# Nanobody substitutions against a DUF6188 family protein

The nanobody covered a largely polar, charged surface of a DUF6188 family protein from *Rhodococcus fascians*, made up of a helix near the N terminus, several strands and their adjoining loops. Every structure was computed rather than measured, and each verdict on binding is a prediction drawn from a modeled interface.

Target sequence: MTGPLRALISRSVTAVDVGCTLVLRTSGGYEILVESTLSASGSETDELEGSRYEHASNPLNFVGRVIEQARVSDDGALRLMFNDGTTLVAPADPDYEAWTISGPGGAMVVSMPGGGLAIWD

Starting nanobody: QVQLVESGGGLVQSGDSLRLSCTASGRIFSILDMGWYRQAPGKRRELVADIDRDGDTVYADSVKGRFTISRDNTKDTVYLQMNSLKPEDTAVYYCNAYDFREEEDYWGKGTQVTVSS

Predicted complex (target, then binder):
Amino acid sequence: MTGPLRALISRSVTAVDVGCTLVLRTSGGYEILVESTLSASGSETDELEGSRYEHASNPLNFVGRVIEQARVSDDGALRLMFNDGTTLVAPADPDYEAWTISGPGGAMVVSMPGGGLAIWD
Amino acid sequence: QVQLVESGGGLVQSGDSLRLSCTASGRIFSILDMGWYRQAPGKRRELVADIDRDGDTVYADSVKGRFTISRDNTKDTVYLQMNSLKPEDTAVYYCNAYDFREEEDYWGKGTQVTVSS
Repeated sequence: MTGPLRALISRSVTAVDVGCTLVLRTSGGYEILVESTLSASGSETDELEGSRYEHASNPLNFVGRVIEQARVSDDGALRLMFNDGTTLVAPADPDYEAWTISGPGGAMVVSMPGGGLAIWD
Repeated sequence: QVQLVESGGGLVQSGDSLRLSCTASGRIFSILDMGWYRQAPGKRRELVADIDRDGDTVYADSVKGRFTISRDNTKDTVYLQMNSLKPEDTAVYYCNAYDFREEEDYWGKGTQVTVSS
């Protein structure tokens, strides 16, 4: 898989929008849209354990991080590893599109229902 | 299991060149995506360069134009040619292999590169 996934490597996250969906924008004009549930790992501090009333911004604030790996697992999950050792995992969804990577020139990867990929370069 | 052995590190002067090598064993080399990472004292490990199984390359901005990653599938070896070295390139350099079928990363033990001013 070389197209838009490889193009994310070494890009920095320049903006994050958290709403009904998660959107990461990167240097080089790429956008990662996550519509499914996701997880992030590698959190650094245990202050978050003391509060369940998290303001929703902290664990999803990726601005300034550099993508060092961008991979899709056999079951269709998008896995991003950042330069601070943290990861973001967006699983495939059996019924809906789960995530989309889009970039300049119409480059696009869509996680189709069931985990298959649709790719435009 | 994939085993990775790095070589080619050393002490050099600013402006010098070095070539690192990493030889892989234990799995078919042609299906591995290979990379070089580095870790300076007190810093996190960072990507330097990546070359996938099809030969497509990616470089960190800090090394573009100075470093070249390449692979020789007949020798099961990935290389990092490092030109115009600077003191900020001083780090332990680690070879990485990713086996997409097993979805596993493998790491070498690293080779020290020291660039004096």

Numbering is sequential along each chain, not by an antibody scheme. At the start, the binder's CDR2 residues Asp50, Asp52 and Asp56 gathered around the target's helical Arg6, with binder Val58 against target Ile9. Framework residues Tyr37, Arg44 and Leu47 met target Gln69, Asp84 and Glu68, respectively, while CDR3 reached target Arg71, Ser73 and Asp74. Each candidate was built from and compared with the template, the best design so far.

## Candidate 1

Y98F/F100Y/D105N, all in CDR3, ranked better and became the template. Phe98 lay against target Arg71 as the tyrosine had, and position 100 still made no steady contact. Asn105 exchanged a salt bridge with target Arg71 for a hydrogen bond to target Gln69.

Binder Asp33 now paired with that arginine, and binder Arg45 and Tyr37 engaged target Glu68, while binder Arg44 left target Asp84. The new pairings may have outweighed the losses, but no substitution could be credited alone.

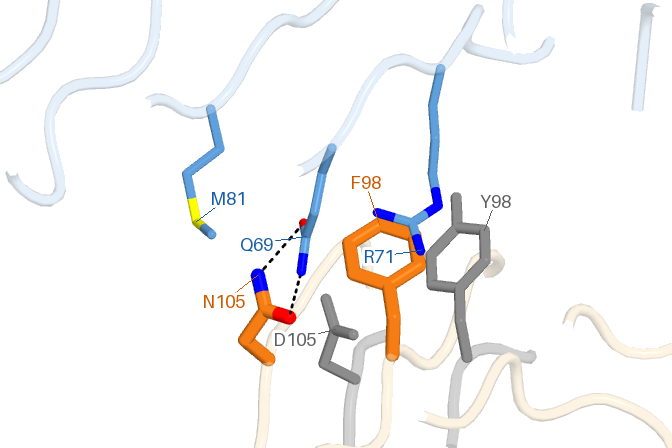
D105N and Y98F near target Gln69, Arg71 and Met81, with old side chains in gray, new ones in orange and target residues in blue. Each close-up shows one of several predicted models, with close polar atoms joined by dashes; the description keeps to bonds found in a majority of the models.

## Candidate 2

D50S/N96T/E103S ranked far worse, and no reliable pose emerged. In the template, Asp50 formed a salt bridge with target Arg6, Glu103 bonded to target Ser73 and Arg79, and Asn96 only grazed target Gln69. Serine carries no charge, so removing both acids from an arginine-rich surface was a plausible cause.

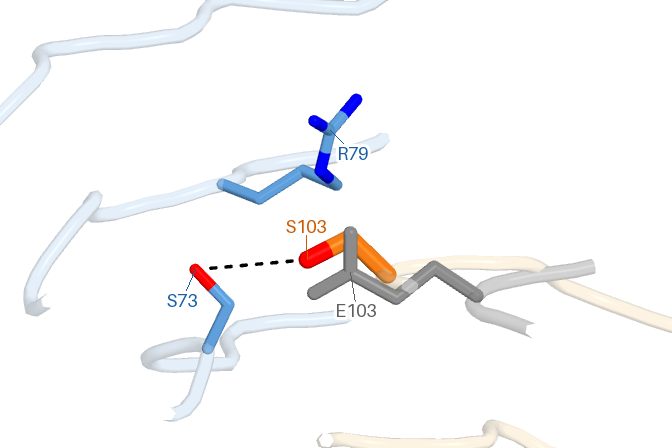
E103S beside target Ser73 and Arg79.

## Candidate 3

D33I/D50E/N105L was predicted to destabilize the complex greatly, leaving its arrangement uncertain. Isoleucine could not reproduce the salt bridge from Asp33 in CDR1 to target Arg71, nor leucine the hydrogen bond from Asn105 to target Gln69. The acid facing target Arg6 also grew longer, and any of these changes could have contributed.

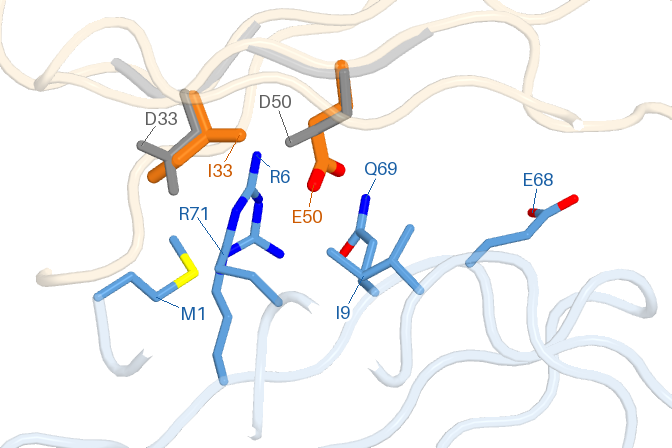
D50E and D33I laid onto the template's pose, near target Arg6, Gln69 and Arg71.

## Candidate 4

With D50E/N96D, the design ranked far worse and could not be placed with confidence. Glutamate kept the charge that Asp50 had offered target Arg6, but its extra methylene may have fitted poorly. Alternatively, the new charge at position 96, near target Gln69, may have been unwelcome.

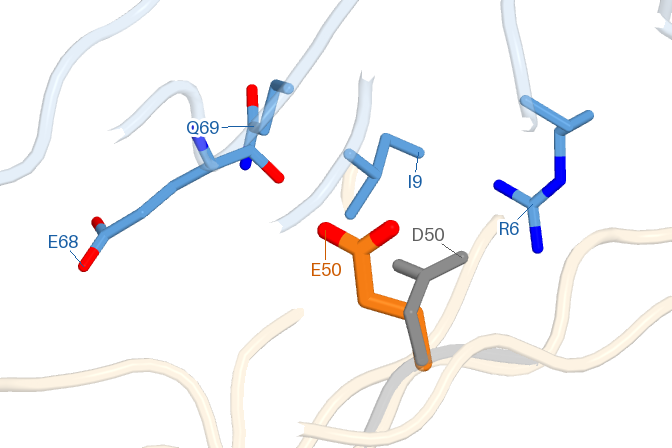
D50E laid onto the template's pose, near target Arg6, Ile9, Glu68 and Gln69.

## Candidate 5

D52L/E103Q also ranked far worse, without a dependable binding mode. Asp52 had rested against target Arg6 and paired with its charge, while Glu103 had done likewise with target Arg79. Leucine can pack and glutamine can hydrogen-bond, but neither can form a salt bridge.

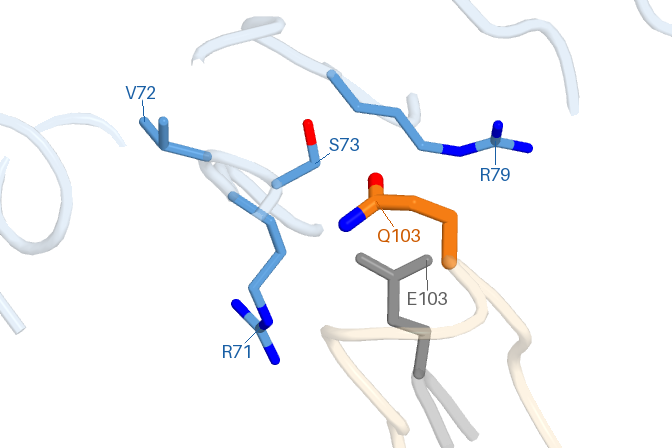
E103Q near target Arg71, Ser73 and Arg79.

## Candidate 6

V58Y/Y59N/E103D was predicted to destabilize the complex. The shorter Asp103 kept the salt bridge to target Arg79 but lost the hydrogen bond to target Ser73, and position 59 lost a faint contact with target Ser10. Val58 had touched target Arg6 and Ile9, whereas Tyr58 touched only the arginine. The pose shifted, moving binder Leu47 from target Glu68 to target Ile9.

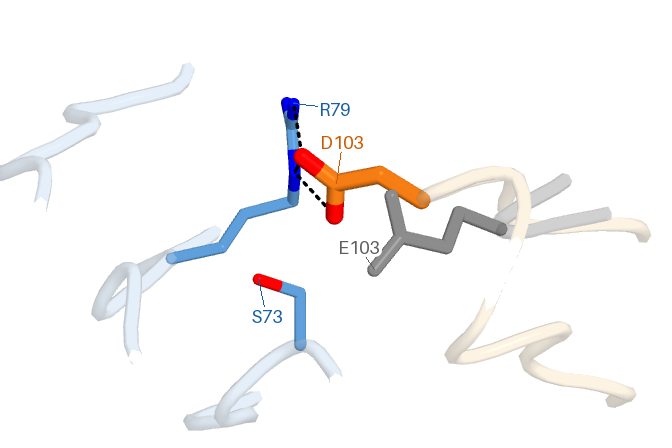
E103D beside target Ser73 and Arg79.

## Candidate 7

The CDR2 pair D52G/Y59F ranked far worse. With no side chain, Gly52 gave up both packing and charge pairing with target Arg6. Phe59 lost only a marginal contact with target Ser10, making the glycine the likelier cause. Binder Leu47 also came away from target Glu68.

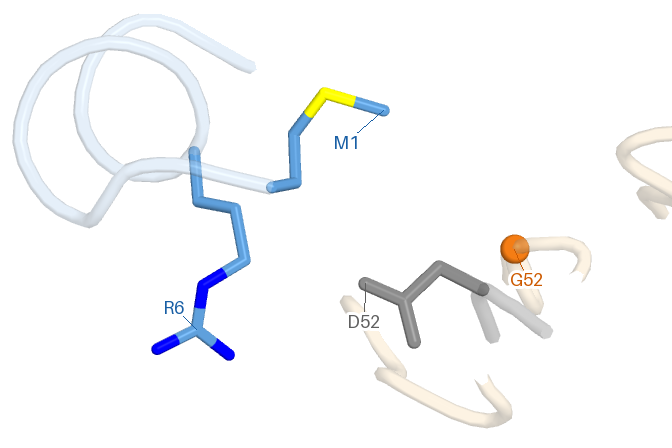
D52G near target Met1 and Arg6.

## Candidate 8

I51H/F98K/E103H ranked far worse and gave no trustworthy pose. Ile51 had only brushed target Arg6, but Phe98 had lain against target Arg71. A lysine there would bring like charges together, and histidine at 103 removed the acid facing target Arg79.

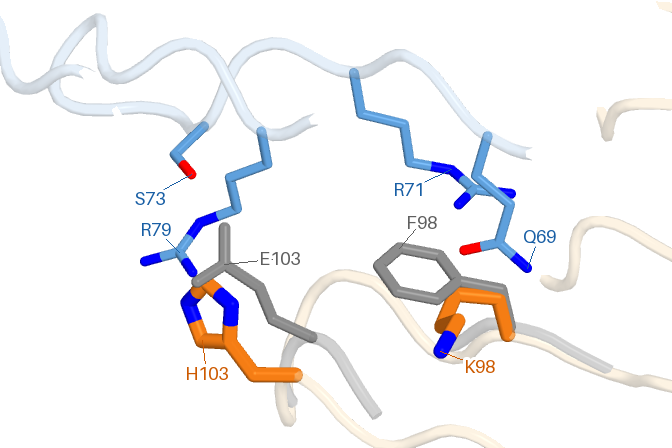
E103H and F98K laid onto the template's pose, near target Arg71, Ser73 and Arg79.

## Candidate 9

For D54S/D56Y/Y59L, all in CDR2, the prediction was a large destabilization. Tyr56 preserved the backbone hydrogen bond to target Arg6 but lost the aspartate's salt bridge. Ser54 lost a slight contact with target Met1, and Leu59 still skimmed target Ser10. Reduced negative charge around the arginine was the most apparent explanation.

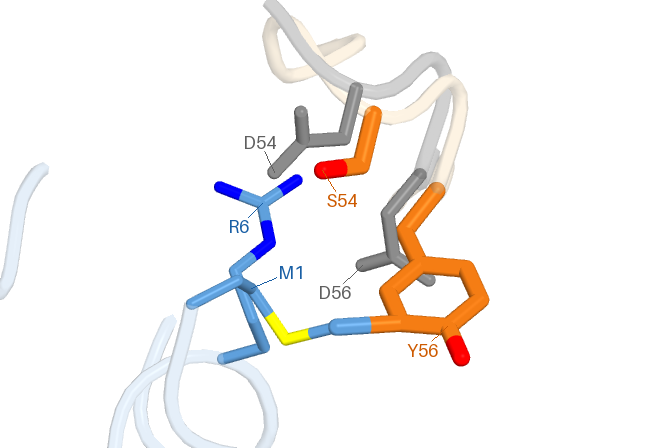
D56Y and D54S near target Met1 and Arg6.

## Candidate 10

D33E/D54K/V58Y ranked worse. Glu33 maintained the salt bridge to target Arg71, while Lys54 made no steady contact. Tyr58 again lost target Ile9, and the pose shifted as in candidate 6, separating binder Leu47 from target Glu68. Since both candidates carried V58Y, the bulky ring probably drove the movement.

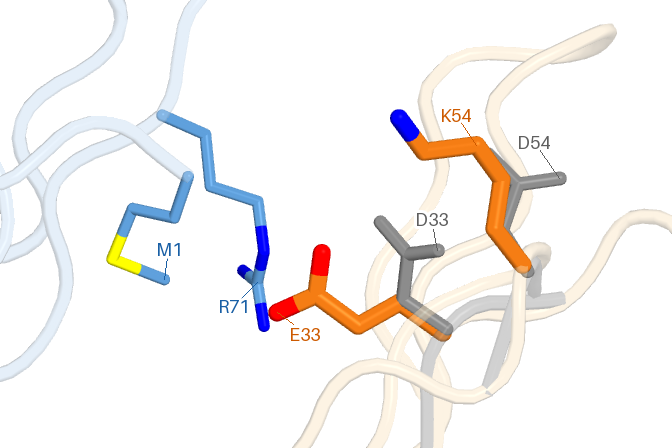
D33E and D54K near target Met1 and Arg71, with the old binder laid onto the new pose.

## Candidate 11

D52K/T57Y/Y59F was predicted to destabilize the complex severely, and its pose was unresolved. Thr57 and Tyr59 had made only glancing contacts with target Arg6 and Ser10, respectively. The more obvious liability was Lys52, which put a positive charge where an acid had paired with target Arg6.

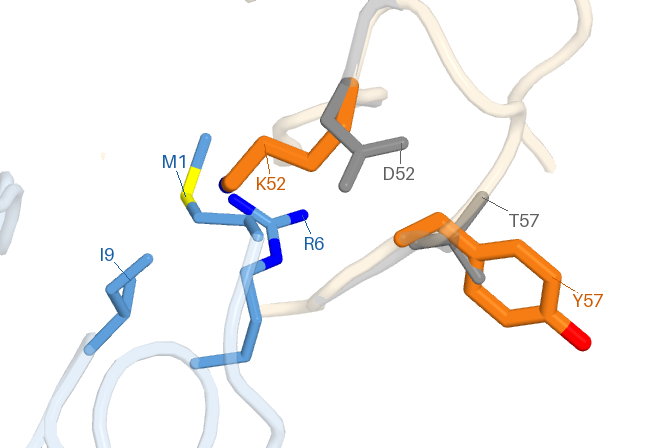
D52K and T57Y laid onto the template's pose, near target Met1, Arg6 and Ile9.

## Candidate 12

D52E/F98W ranked far worse. Glu52 kept the salt bridge to target Arg6 and also reached target Met1, Trp98 still covered target Arg71, and binder Tyr100 gained contact with target Asp74. However, binder Leu47 lost its packing and backbone hydrogen bond with target Glu68. The larger side chains may have unsettled the framework's fit, though the contacts explained the size of the drop poorly.

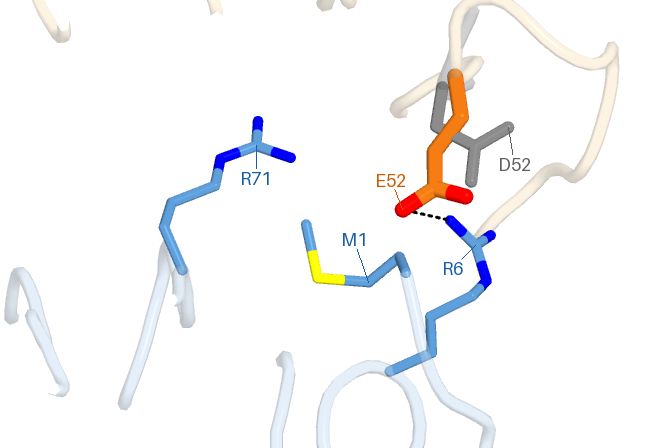
D52E near target Met1, Arg6 and Arg71.

## Candidate 13

D56P/Y59F ranked worse than the template. Pro56 rested against target Arg6, without the aspartate's salt bridge or backbone hydrogen bond, and Phe59 made no steady contact. Binder Asp50 also lost its salt bridge to that arginine, suggesting that the CDR2 acids depended on one another for positioning.

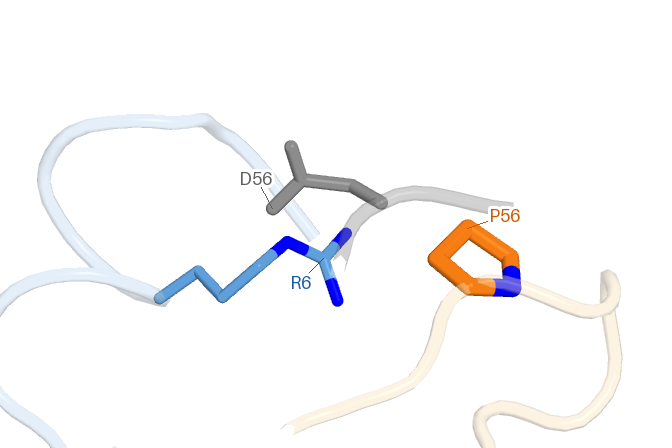
D56P beside target Arg6.

## Candidate 14

The CDR3 pair R101S/E103P was predicted to stabilize the complex and became the template. Pro103 gave up the glutamate's polar bonds and instead packed against target Ser73 and Arg79. Ser101 lightly touched target Asp74, where the arginine had made no steady contact.

Binder Tyr100 gained packing on target Val72 and a backbone-to-backbone hydrogen bond with target Asp74, and binder Asp50 now paired with target Arg71 too. Proline may have held the loop in a better-fitting shape, although the serine could have helped. An acid at 103 was evidently not essential.

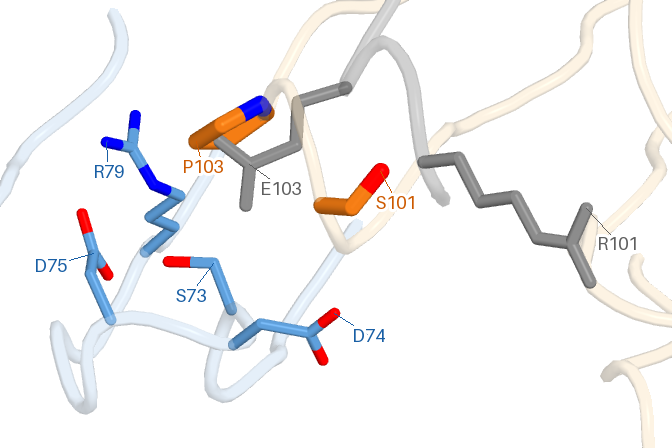
E103P and R101S near target Ser73, Asp74, Asp75 and Arg79.

## Candidate 15

D50T/P103L ranked far worse than the new template. Leu103 touched target Ser73 and Arg79 much as proline had, but Thr50 lost the salt bridges to target Arg6 and Arg71. Binder Leu47 and Tyr37 also let go of target Glu68 and Met81, respectively. The missing acid was the clearest suspect, though a looser CDR3 remained possible.

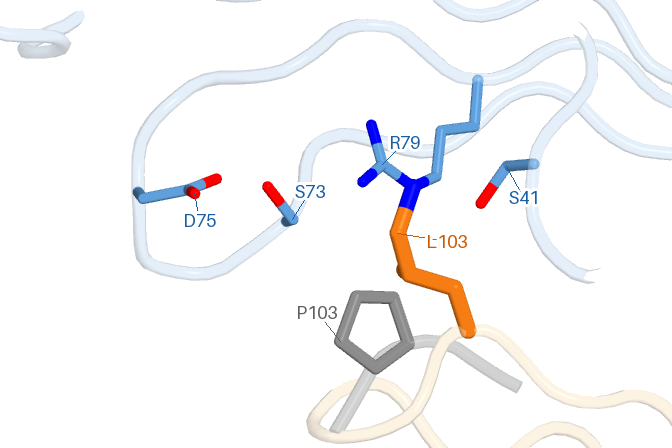
P103L near target Ser73, Asp75 and Arg79.

## Candidate 16

A large destabilization was predicted for F98I/S101L/N105S, with no convincing pose. These CDR3 changes removed the flat ring against target Arg71, put a hydrophobic side chain near target Asp74 and shortened the hydrogen-bond partner of target Gln69. Their effects could not be separated.

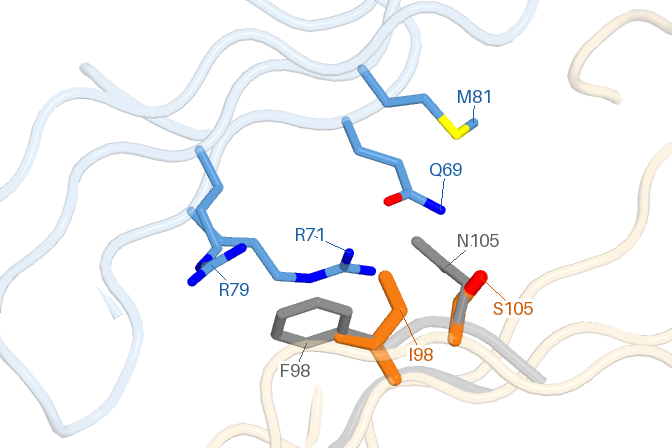
N105S and F98I laid onto the template's pose, near target Gln69, Arg71, Arg79 and Met81.

## Candidate 17

D52R/V58F ranked far worse. Arg52 still touched target Met1 and Arg6, but a salt bridge had become a close approach of like charges, and binder Asp50 lost its pairing with target Arg71. Phe58 kept target Ile9 and added target Arg6, and binder Arg53 paired with target Asp74. These gains apparently could not offset the repulsion.

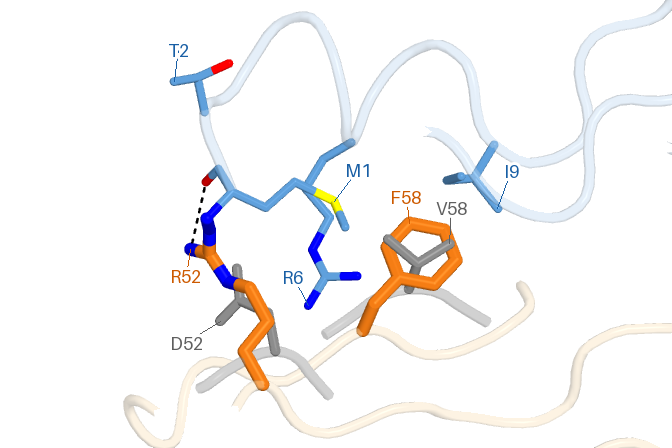
D52R and V58F near target Met1, Arg6 and Ile9.

## Candidate 18

I31L/E104K, in CDR1 and CDR3, ranked better and was carried forward. Neither position made steady contact with the target before or after, so the contacts did not explain the gain. An indirect effect on loop shape or overall charge was possible.

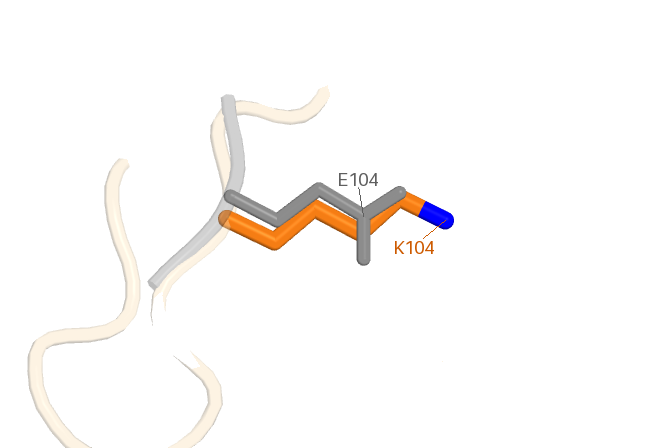
E104K, with no target residue close enough to be drawn.

## The final design

Candidate 18 was the best overall and ranked far better than the starting nanobody, with a confidently predicted interface. It carried I31L/Y98F/F100Y/R101S/E103P/E104K/D105N.

Final nanobody: QVQLVESGGGLVQSGDSLRLSCTASGRIFSLLDMGWYRQAPGKRRELVADIDRDGDTVYADSVKGRFTISRDNTKDTVYLQMNSLKPEDTAVYYCNAFDYSEPKNYWGKGTQVTVSS

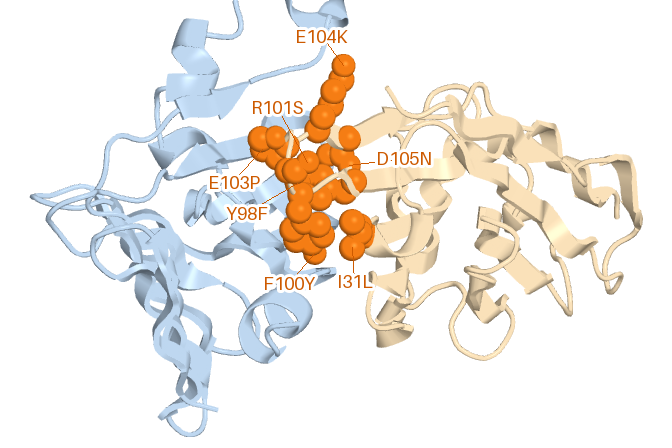
The final complex, with the target in pale blue, the binder in pale orange and the side chains that differ from the start as orange spheres.

## What the predictions favored

The predictions favored short acids facing the target's arginines: binder Asp50, Asp52 and Asp56 around target Arg6, and binder Asp33 and Asp50 at target Arg71. Every candidate that replaced one ranked worse, even with glutamate, although other substitutions always came along. A compact Val58 suited target Ile9.

In CDR3, the favored arrangement placed Phe98 and Tyr100 against target Arg71, Pro103 against target Ser73 and Arg79, and the amides of Asn96 and Asn105 toward target Gln69. In the framework, Tyr37, Arg45 and Leu47 held target Glu68, while Tyr37 and Trp107 covered target Met81.

The changes to avoid were positive charge facing target Arg6 or Arg71, neutral or longer replacements for the contacting CDR2 aspartates, aromatic bulk at binder position 58, and anything that pulled binder Leu47 away from target Glu68.